User: How can a nanobody grip a site where arginines and lysines crowd around exposed strands and a few hydrophobic side chains? The target is bacterial small ribosomal subunit protein uS17.

Target sequence: METREKSRKRVLQGTVVSDKMSKTVVVRVNRMKMHSKYKKQYRQSKNYKVHDEKGECQVGDVIRFEECRPLSRDKCWRFIAKVKV

Starting nanobody: EVQLQASGGGLVQAGGSLRLSCAASGSFERIINSAWYRQSPGKERELVAKSRYGTITYADSVKGRFTISNDAAKNTVDLQMNSLKPEDTAVYYCNAWVLVPAGEDYELENVWGQGTQVTVSS

A model of the two together, with the target as the first chain:
């Protein structure tokens, strides 16, 4: 079961917007990006499929999730923790 | 940046107990995942116990005798070792995934502590 892991993994934070799949939630992440041509910041949203092995996440939760090797074609992220507001 | 310091090793007679502690220091938010490994001379490093996403796993050779736990207030990962046997003699290493800020986002950083020697005499 033990796989070789990088010494660092990306972690993103977002809001759960769907929890209708088995052991998977959809999380929306808002990011500030820099437009390369105009050198201006803008806001962009992206959805991620996040593995939730124990089913702890619910719609509306703000969670952190980590990069991992693909669990399926569309699922390369794993739930870490809920963020307390 | 983030450092782990393992402590609590020593010499103990068979049947005795020891508690290992691994303290995290530096700039980080919290420990997310943790593990203890051990290595005897001439053998490969082996997993002893791990805590990953709320799931705790033990090597078969230590089940029922060892307990891994975290203390979030102290930022430590502990390994309580009971009913120690001579075959538990090894250098024990802690390992943790630690949540650190990285610009606008976060990262998990994998950190290893120094080894601490545990010697169990018969």

Expert: It has to accommodate those charges and replace the hydrogen bonds to water that buried polar groups give up. Every structure and binding outcome here is computed, with nothing measured. Numbering runs sequentially along each chain, without an antibody scheme, and residues are the nanobody's unless labelled as the target's.

User: Tyr53 in CDR2 hydrogen-bonds to target Glu66 and Arg78. In CDR3, Glu107 pairs with target Arg8, and Leu108 rests on target Val11, Glu66 and Ile80. True or false: Y53R/E107D/L108I binds less well than the start.

Expert: True, it is predicted to bind less well. No reliable pose emerges, so the three changes cannot be untangled.

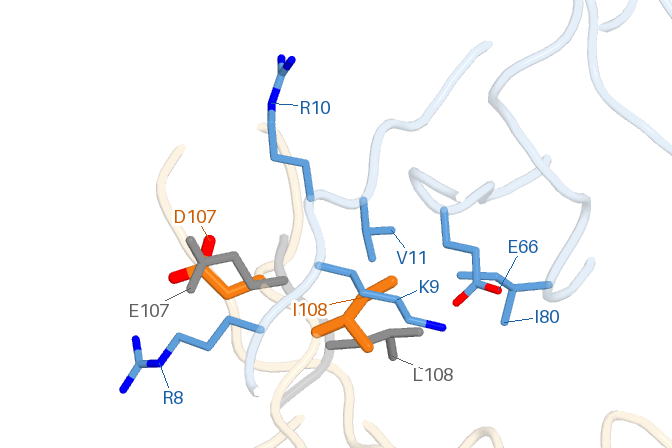
L108I/E107D is overlaid on the earlier pose near target Arg8 and Val11, with old side chains gray, new ones orange and target residues blue. These views use one predicted model apiece and draw its polar contacts as dashes; the description keeps to bonds found in a majority of the models.

User: Leu99 in CDR3 lies against target Val11 and Arg64. Explain what Y53R/L99Q does to binding.

Expert: It impairs predicted binding and leaves the placement uncertain. Polar glutamine may suit the valine poorly, though its effect is not isolated.

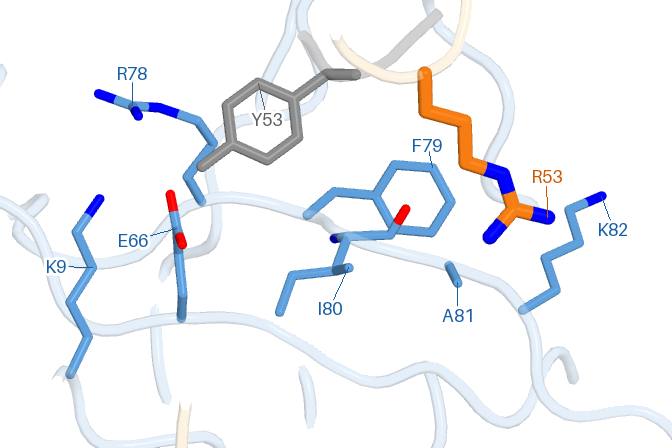
Y53R is overlaid on the earlier pose near target Glu66, Arg78 and Ile80.

User: Glu104 in CDR3 only grazes target Met32. State how Y53S/E104F alters the interaction.

Expert: The modelled interaction is diminished, with no dependable contacts to inspect. Serine may be too small to cover the surface beneath Tyr53, but Phe104 could also contribute.

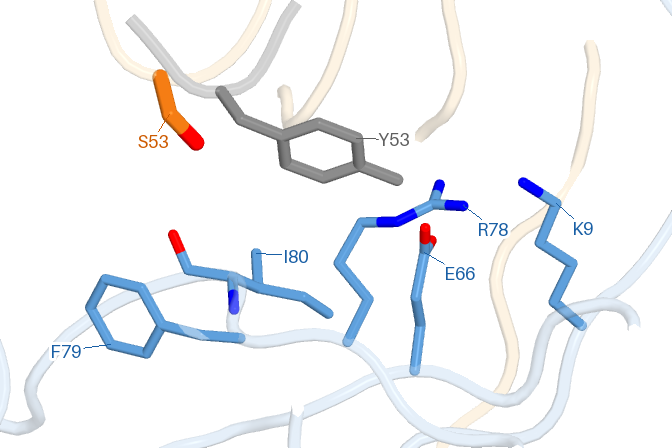
Y53S is overlaid on the earlier pose beside target Glu66 and Arg78.

User: In CDR3, Tyr106 lies on target Val11 and Arg64, and Asn110 pairs its backbone with target Ser7. Does Y106K/N110S lose affinity?

Expert: Yes, predicted affinity is lost. The pose is unresolved, but lysine would plausibly be repelled by target Arg64.

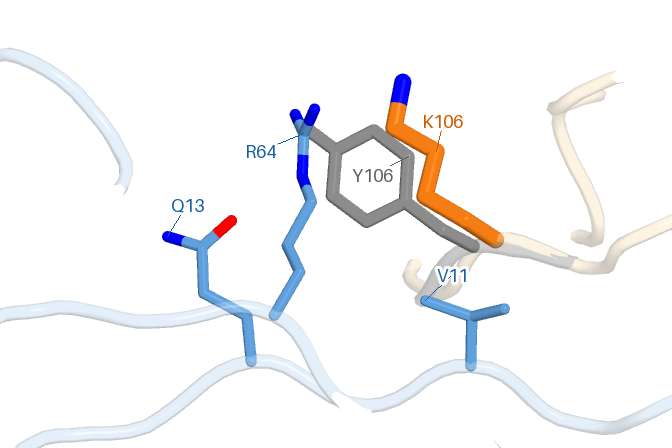
Y106K is shown with target Val11, Gln13 and Arg64.

User: Glu29 in CDR1 forms a salt bridge with target Arg64. Does E29I bind less or more avidly than the best design so far?

Expert: Less avidly, by prediction, and without a settled pose. This lone change suggests that the charge pair matters, since isoleucine cannot form it.

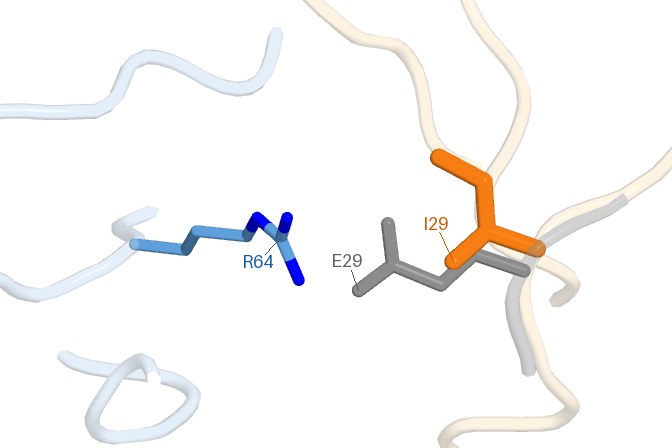
E29I is shown beside target Arg64.

User: Neighbouring Arg30 also sits near target Arg64, positive against positive. What verdict would you give E29D/R30V?

Expert: Unfavourable; computed binding goes down, and the geometry is uncertain. Valine removes a like charge, but perhaps the shorter aspartate cannot maintain the salt bridge.

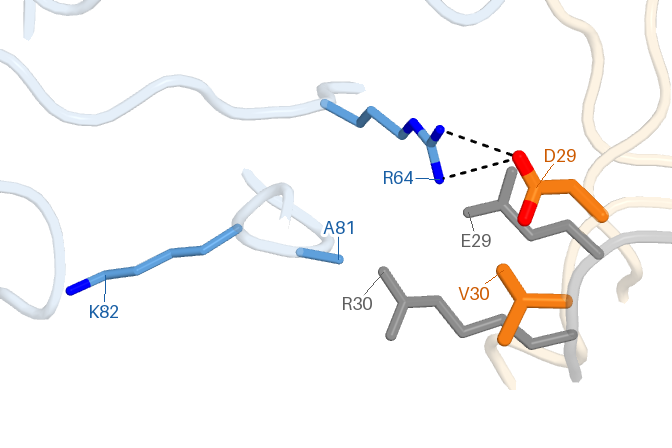
E29D/R30V appears with target Arg64 and Ala81.

User: Ser34 in CDR1 has no lasting target contact, and Glu104 brushes target Met32. True or false: S34V/E104D weakens binding.

Expert: True, weaker binding is expected. There is no trustworthy pose, and the sparse original contacts do not explain the loss.

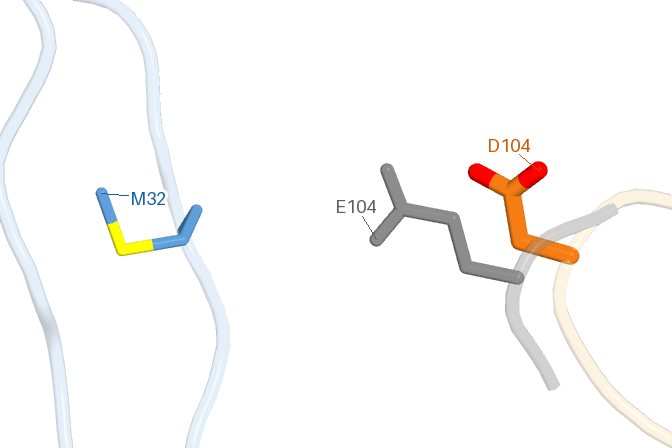
E104D appears beside target Met32.

User: Ile32 in CDR1 and Leu108 both lean on target Ile80. Explain what I32Y/L108N does to binding.

Expert: It impairs modelled binding, leaving no clear arrangement. A bulkier ring and a polar amide may fit this hydrophobic patch poorly.

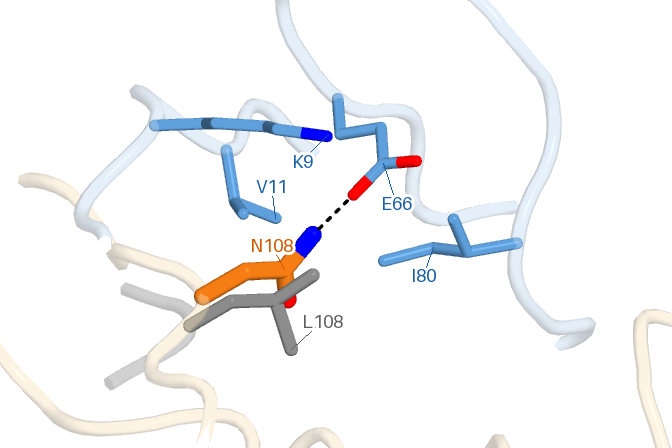
L108N is shown with target Val11, Glu66 and Ile80.

User: Trp97 in CDR3 covers target Glu5, Ser7, Arg8 and Lys9. State how E29W/W97T alters the interaction.

Expert: The predicted interaction is diminished. New contacts are uncertain, but losing the broad ring, the Glu29 salt bridge or both could account for it.

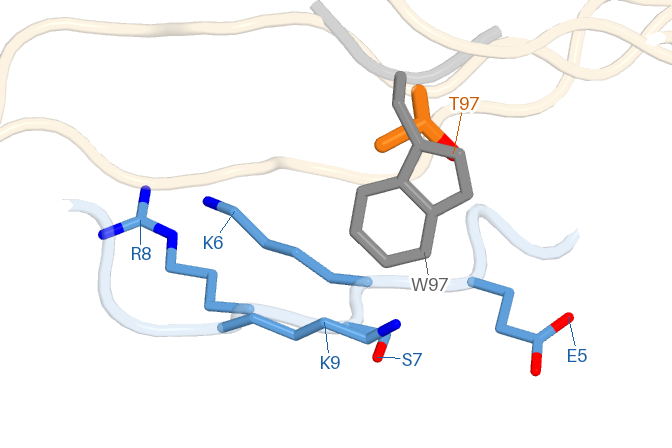
W97T appears alongside target Glu5 through Lys9.

User: Thr55 in CDR2 skims target Lys54, Glu104 skims target Met32, and Tyr106 hydrogen-bonds to target Arg64. Does T55D/E104Q/Y106F lose affinity?

Expert: No, it gains predicted affinity, and all three changes carry forward. Gln104 hydrogen-bonds to the backbone of target Met32, while Asp55 still only skims target Lys54. Phe106 loses the bond to target Arg64 but keeps its packing and its backbone bond to target Val11, and adds contact with target Gln13. Either new contact might help.

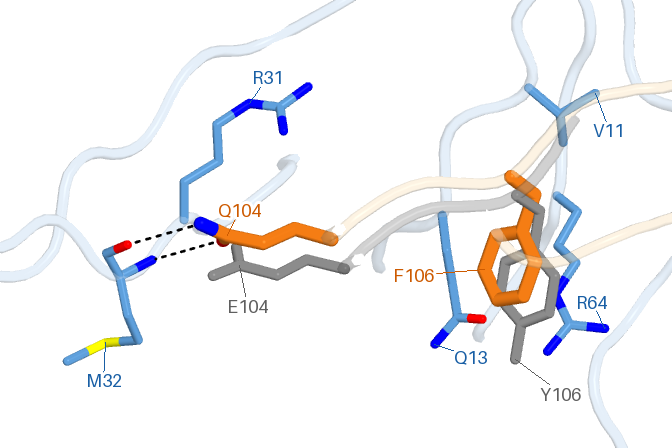
E104Q/Y106F is shown with target Val11, Gln13, Met32 and Arg64.

User: Phe106 now covers target Val11, Gln13 and Arg64. Does F106H bind less or more avidly than the best design so far?

Expert: Less avidly, in the model. Histidine keeps the backbone bond and packing with target Val11 but loses the other two contacts, suggesting that a larger, more hydrophobic ring fits better.

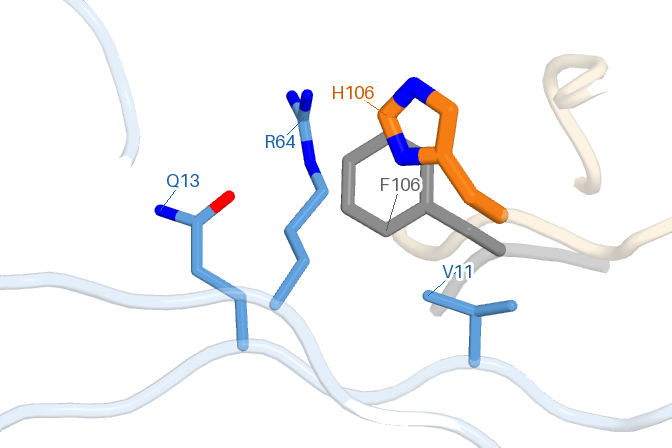
F106H appears with target Val11, Gln13 and Arg64.

User: Leu99 touches target Val11 and Arg64, Gln104 bonds to target Met32, and Asp105 rests on target Leu12 while pairing with target Arg31. What is your verdict on L99Y/Q104G/D105S?

Expert: Strongly unfavourable; predicted binding drops sharply, with no credible pose. Crowding at position 99, lost polar contacts and a floppier loop are all possible causes.

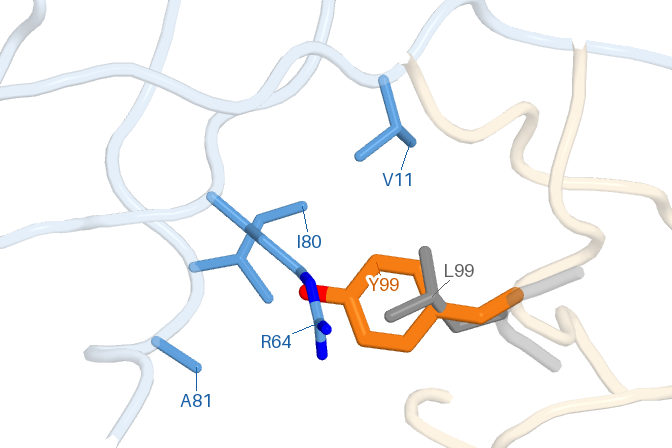
L99Y is shown among target Val11, Arg64 and Ile80.

User: Glu109 in CDR3 lies along target Arg8 and forms a salt bridge with it. True or false: E109L weakens binding.

Expert: False; it is predicted to bind better, and the change is kept. Leu109 still lies against target Arg8. It probably suits arginine's hydrocarbon stem and is cheaper to strip of water, while Glu107 remains available for the charge.

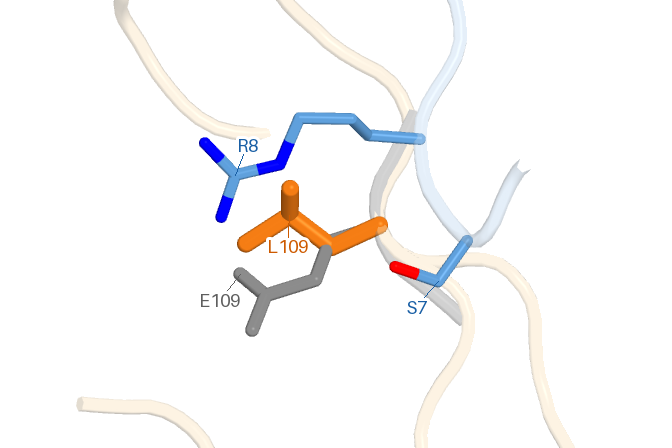
E109L appears beside target Ser7 and Arg8.

User: Trp97 spans target Ser7 to Lys9, and Leu99 meets target Val11 and Arg64. Explain what W97E/L99V does to binding.

Expert: It impairs computed binding. Glu97 hardly reaches target Lys9, Val99 merely brushes target Arg64, and Leu108 loses its packing against target Val11 and Glu66. A complementary charge apparently cannot make up for the lost bulk.

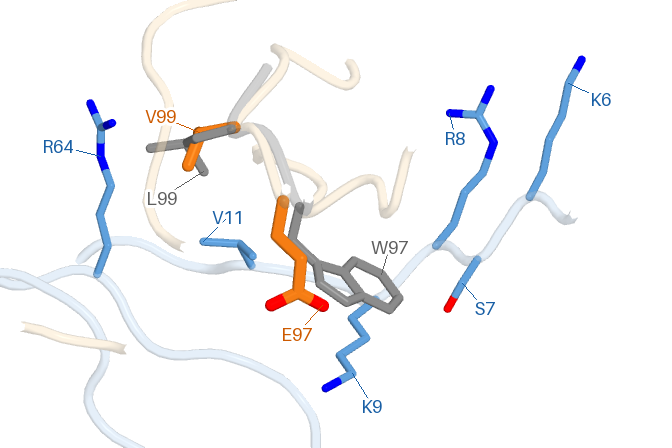
W97E/L99V is shown with target Arg8, Lys9, Val11 and Arg64.

User: Tyr53 now bonds to target Lys54 and Glu66 and touches target Ile80, while Leu99 and Phe106 share target Val11 and Arg64. State how Y53R/L99I/F106Y alters the interaction.

Expert: It leaves the predicted interaction about the same and is not adopted. Arg53 trades the bond to target Glu66 for a salt bridge with target Glu56 and lies on target Phe79 and Ile80. Tyr106 adds hydrogen bonds to target Gln13 and Arg64, while Ile99 makes only glancing contact. Gains and losses may cancel.

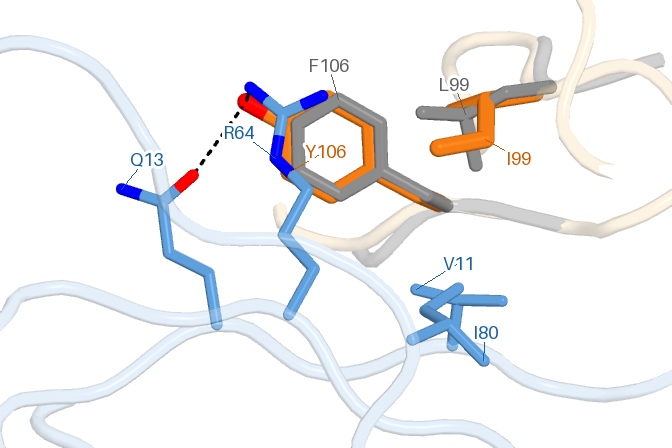
L99I/F106Y appears with target Val11, Gln13, Arg64 and Ile80.

User: Gln104 bonds to the backbone of target Met32, and Phe106 covers target Val11, Gln13 and Arg64. Does Q104S/F106Y lose affinity?

Expert: Yes, much predicted affinity is lost, along with any definite pose. Tyr106 is tolerated in the previous design, so suspicion falls on serine's short reach, though this does not isolate it.

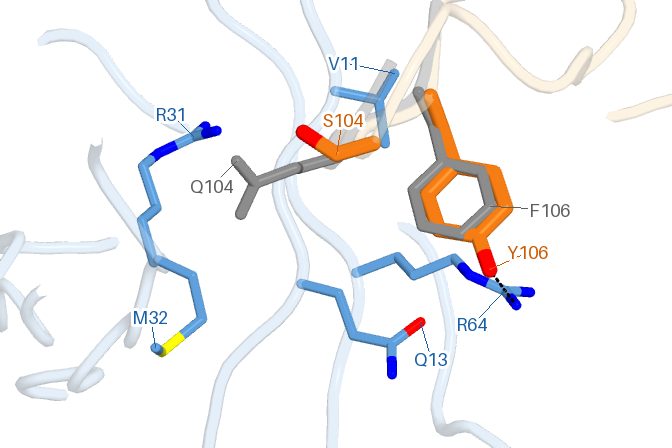
Q104S/F106Y is shown with target Gln13, Met32 and Arg64.

User: Leu108 and Asn110 pair their backbones with target Lys9 and Ser7, and the leucine touches target Val11 and Glu66. Does L108W/N110A bind less or more avidly?

Expert: Far less avidly, the prediction says, with no firm placement. Tryptophan may be too large to let the strands pair, and trimming Asn110 could cost contact too.

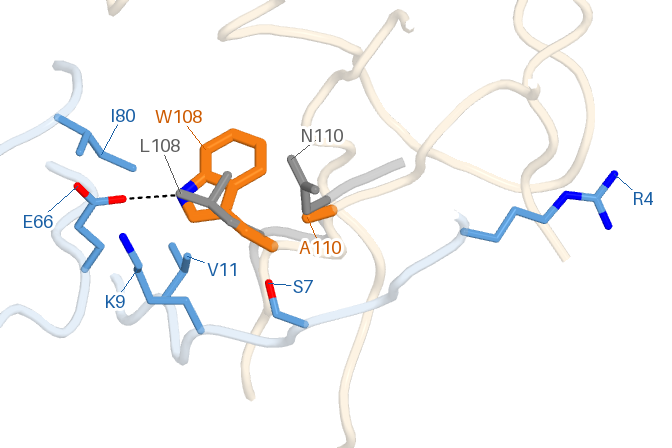
L108W/N110A appears with target Ser7, Lys9, Val11 and Glu66.

User: Arg52 in CDR2 sits near the like charges of target Lys9 and Arg78. What verdict would you give R52E?

Expert: Neutral; modelled binding is essentially flat, so Arg52 stays. Glu52 finds no stable partner, which may be why reversing the charge brings no gain.

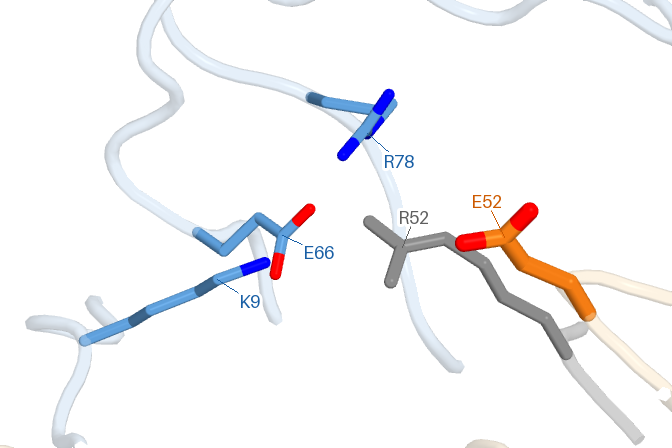
R52E is shown near target Lys9, Glu66 and Arg78.

User: Arg30 remains close to target Arg64, and Asn33 in CDR1 has no consistent target contact. True or false: R30F/N33H binds less well than the best design so far.

Expert: False; it is predicted to bind far better, and both changes are kept. Phe30 settles on target Ala81, and His33 rests against target Glu66 and hydrogen-bonds to it. Ile32 regains contact with target Ile80, and Arg52 is no longer close to target Arg78. Less repulsion and a closer fit probably combine, but neither change can claim the credit alone.

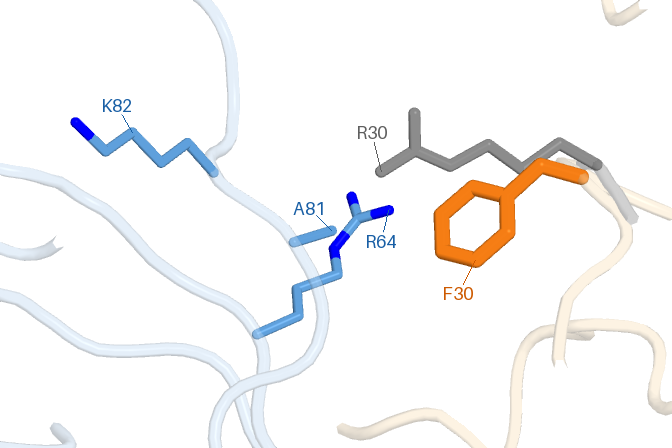
R30F appears with target Arg64, Ala81 and Lys82.

User: Which design is best overall?

Expert: The one carrying R30F/N33H/T55D/E104Q/Y106F/E109L, which has a confidently modelled interface and is predicted to bind far better than the start.

Final sequence: EVQLQASGGGLVQAGGSLRLSCAASGSFEFIIHSAWYRQSPGKERELVAKSRYGDITYADSVKGRFTISNDAAKNTVDLQMNSLKPEDTAVYYCNAWVLVPAGQDFELLNVWGQGTQVTVSS

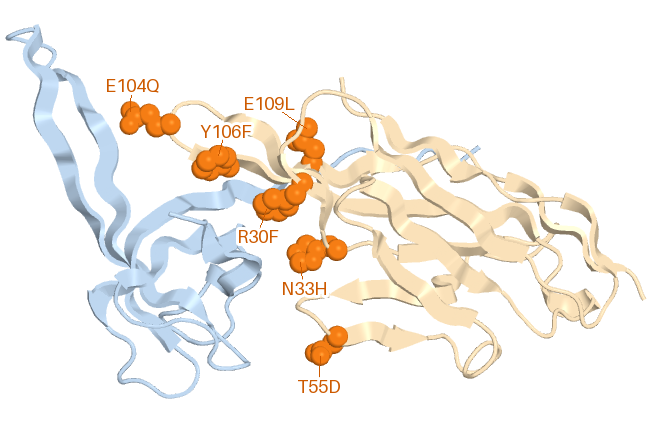
The whole complex shows the target in pale blue and the nanobody in pale orange, with side chains that differ from the start as orange spheres.

User: What does this target want from a binder?

Expert: The predictions favour a CDR3 that pairs with the target's strand, through backbone bonds from Phe106, Leu108 and Asn110 to target Val11, Lys9 and Ser7. Around that pairing they favour a broad ring at 97, a six-membered aromatic ring at 106, leucines at 99, 108 and 109, and a glutamine at 104 reaching target Met32. In CDR1, the preferred design has hydrophobic residues at 30 and 32 over target Ala81 and Ile80, while His33 joins Tyr53 of CDR2 in hydrogen-bonding to target Glu66.

Acids appear most useful with a definite partner: Glu29 with target Arg64, Asp105 with target Arg31, Glu107 with target Arg8 and, in the final model, Asp55 with target Lys54. Of these, only Glu29 is changed on its own.

The predictions argue against removing that acid, putting histidine at 106, or adding negative charge merely because the target is basic. With less certainty, because the changes come in groups, they also disfavour shrinking 97 or 104 and placing polar or oversized side chains at 99 or 108.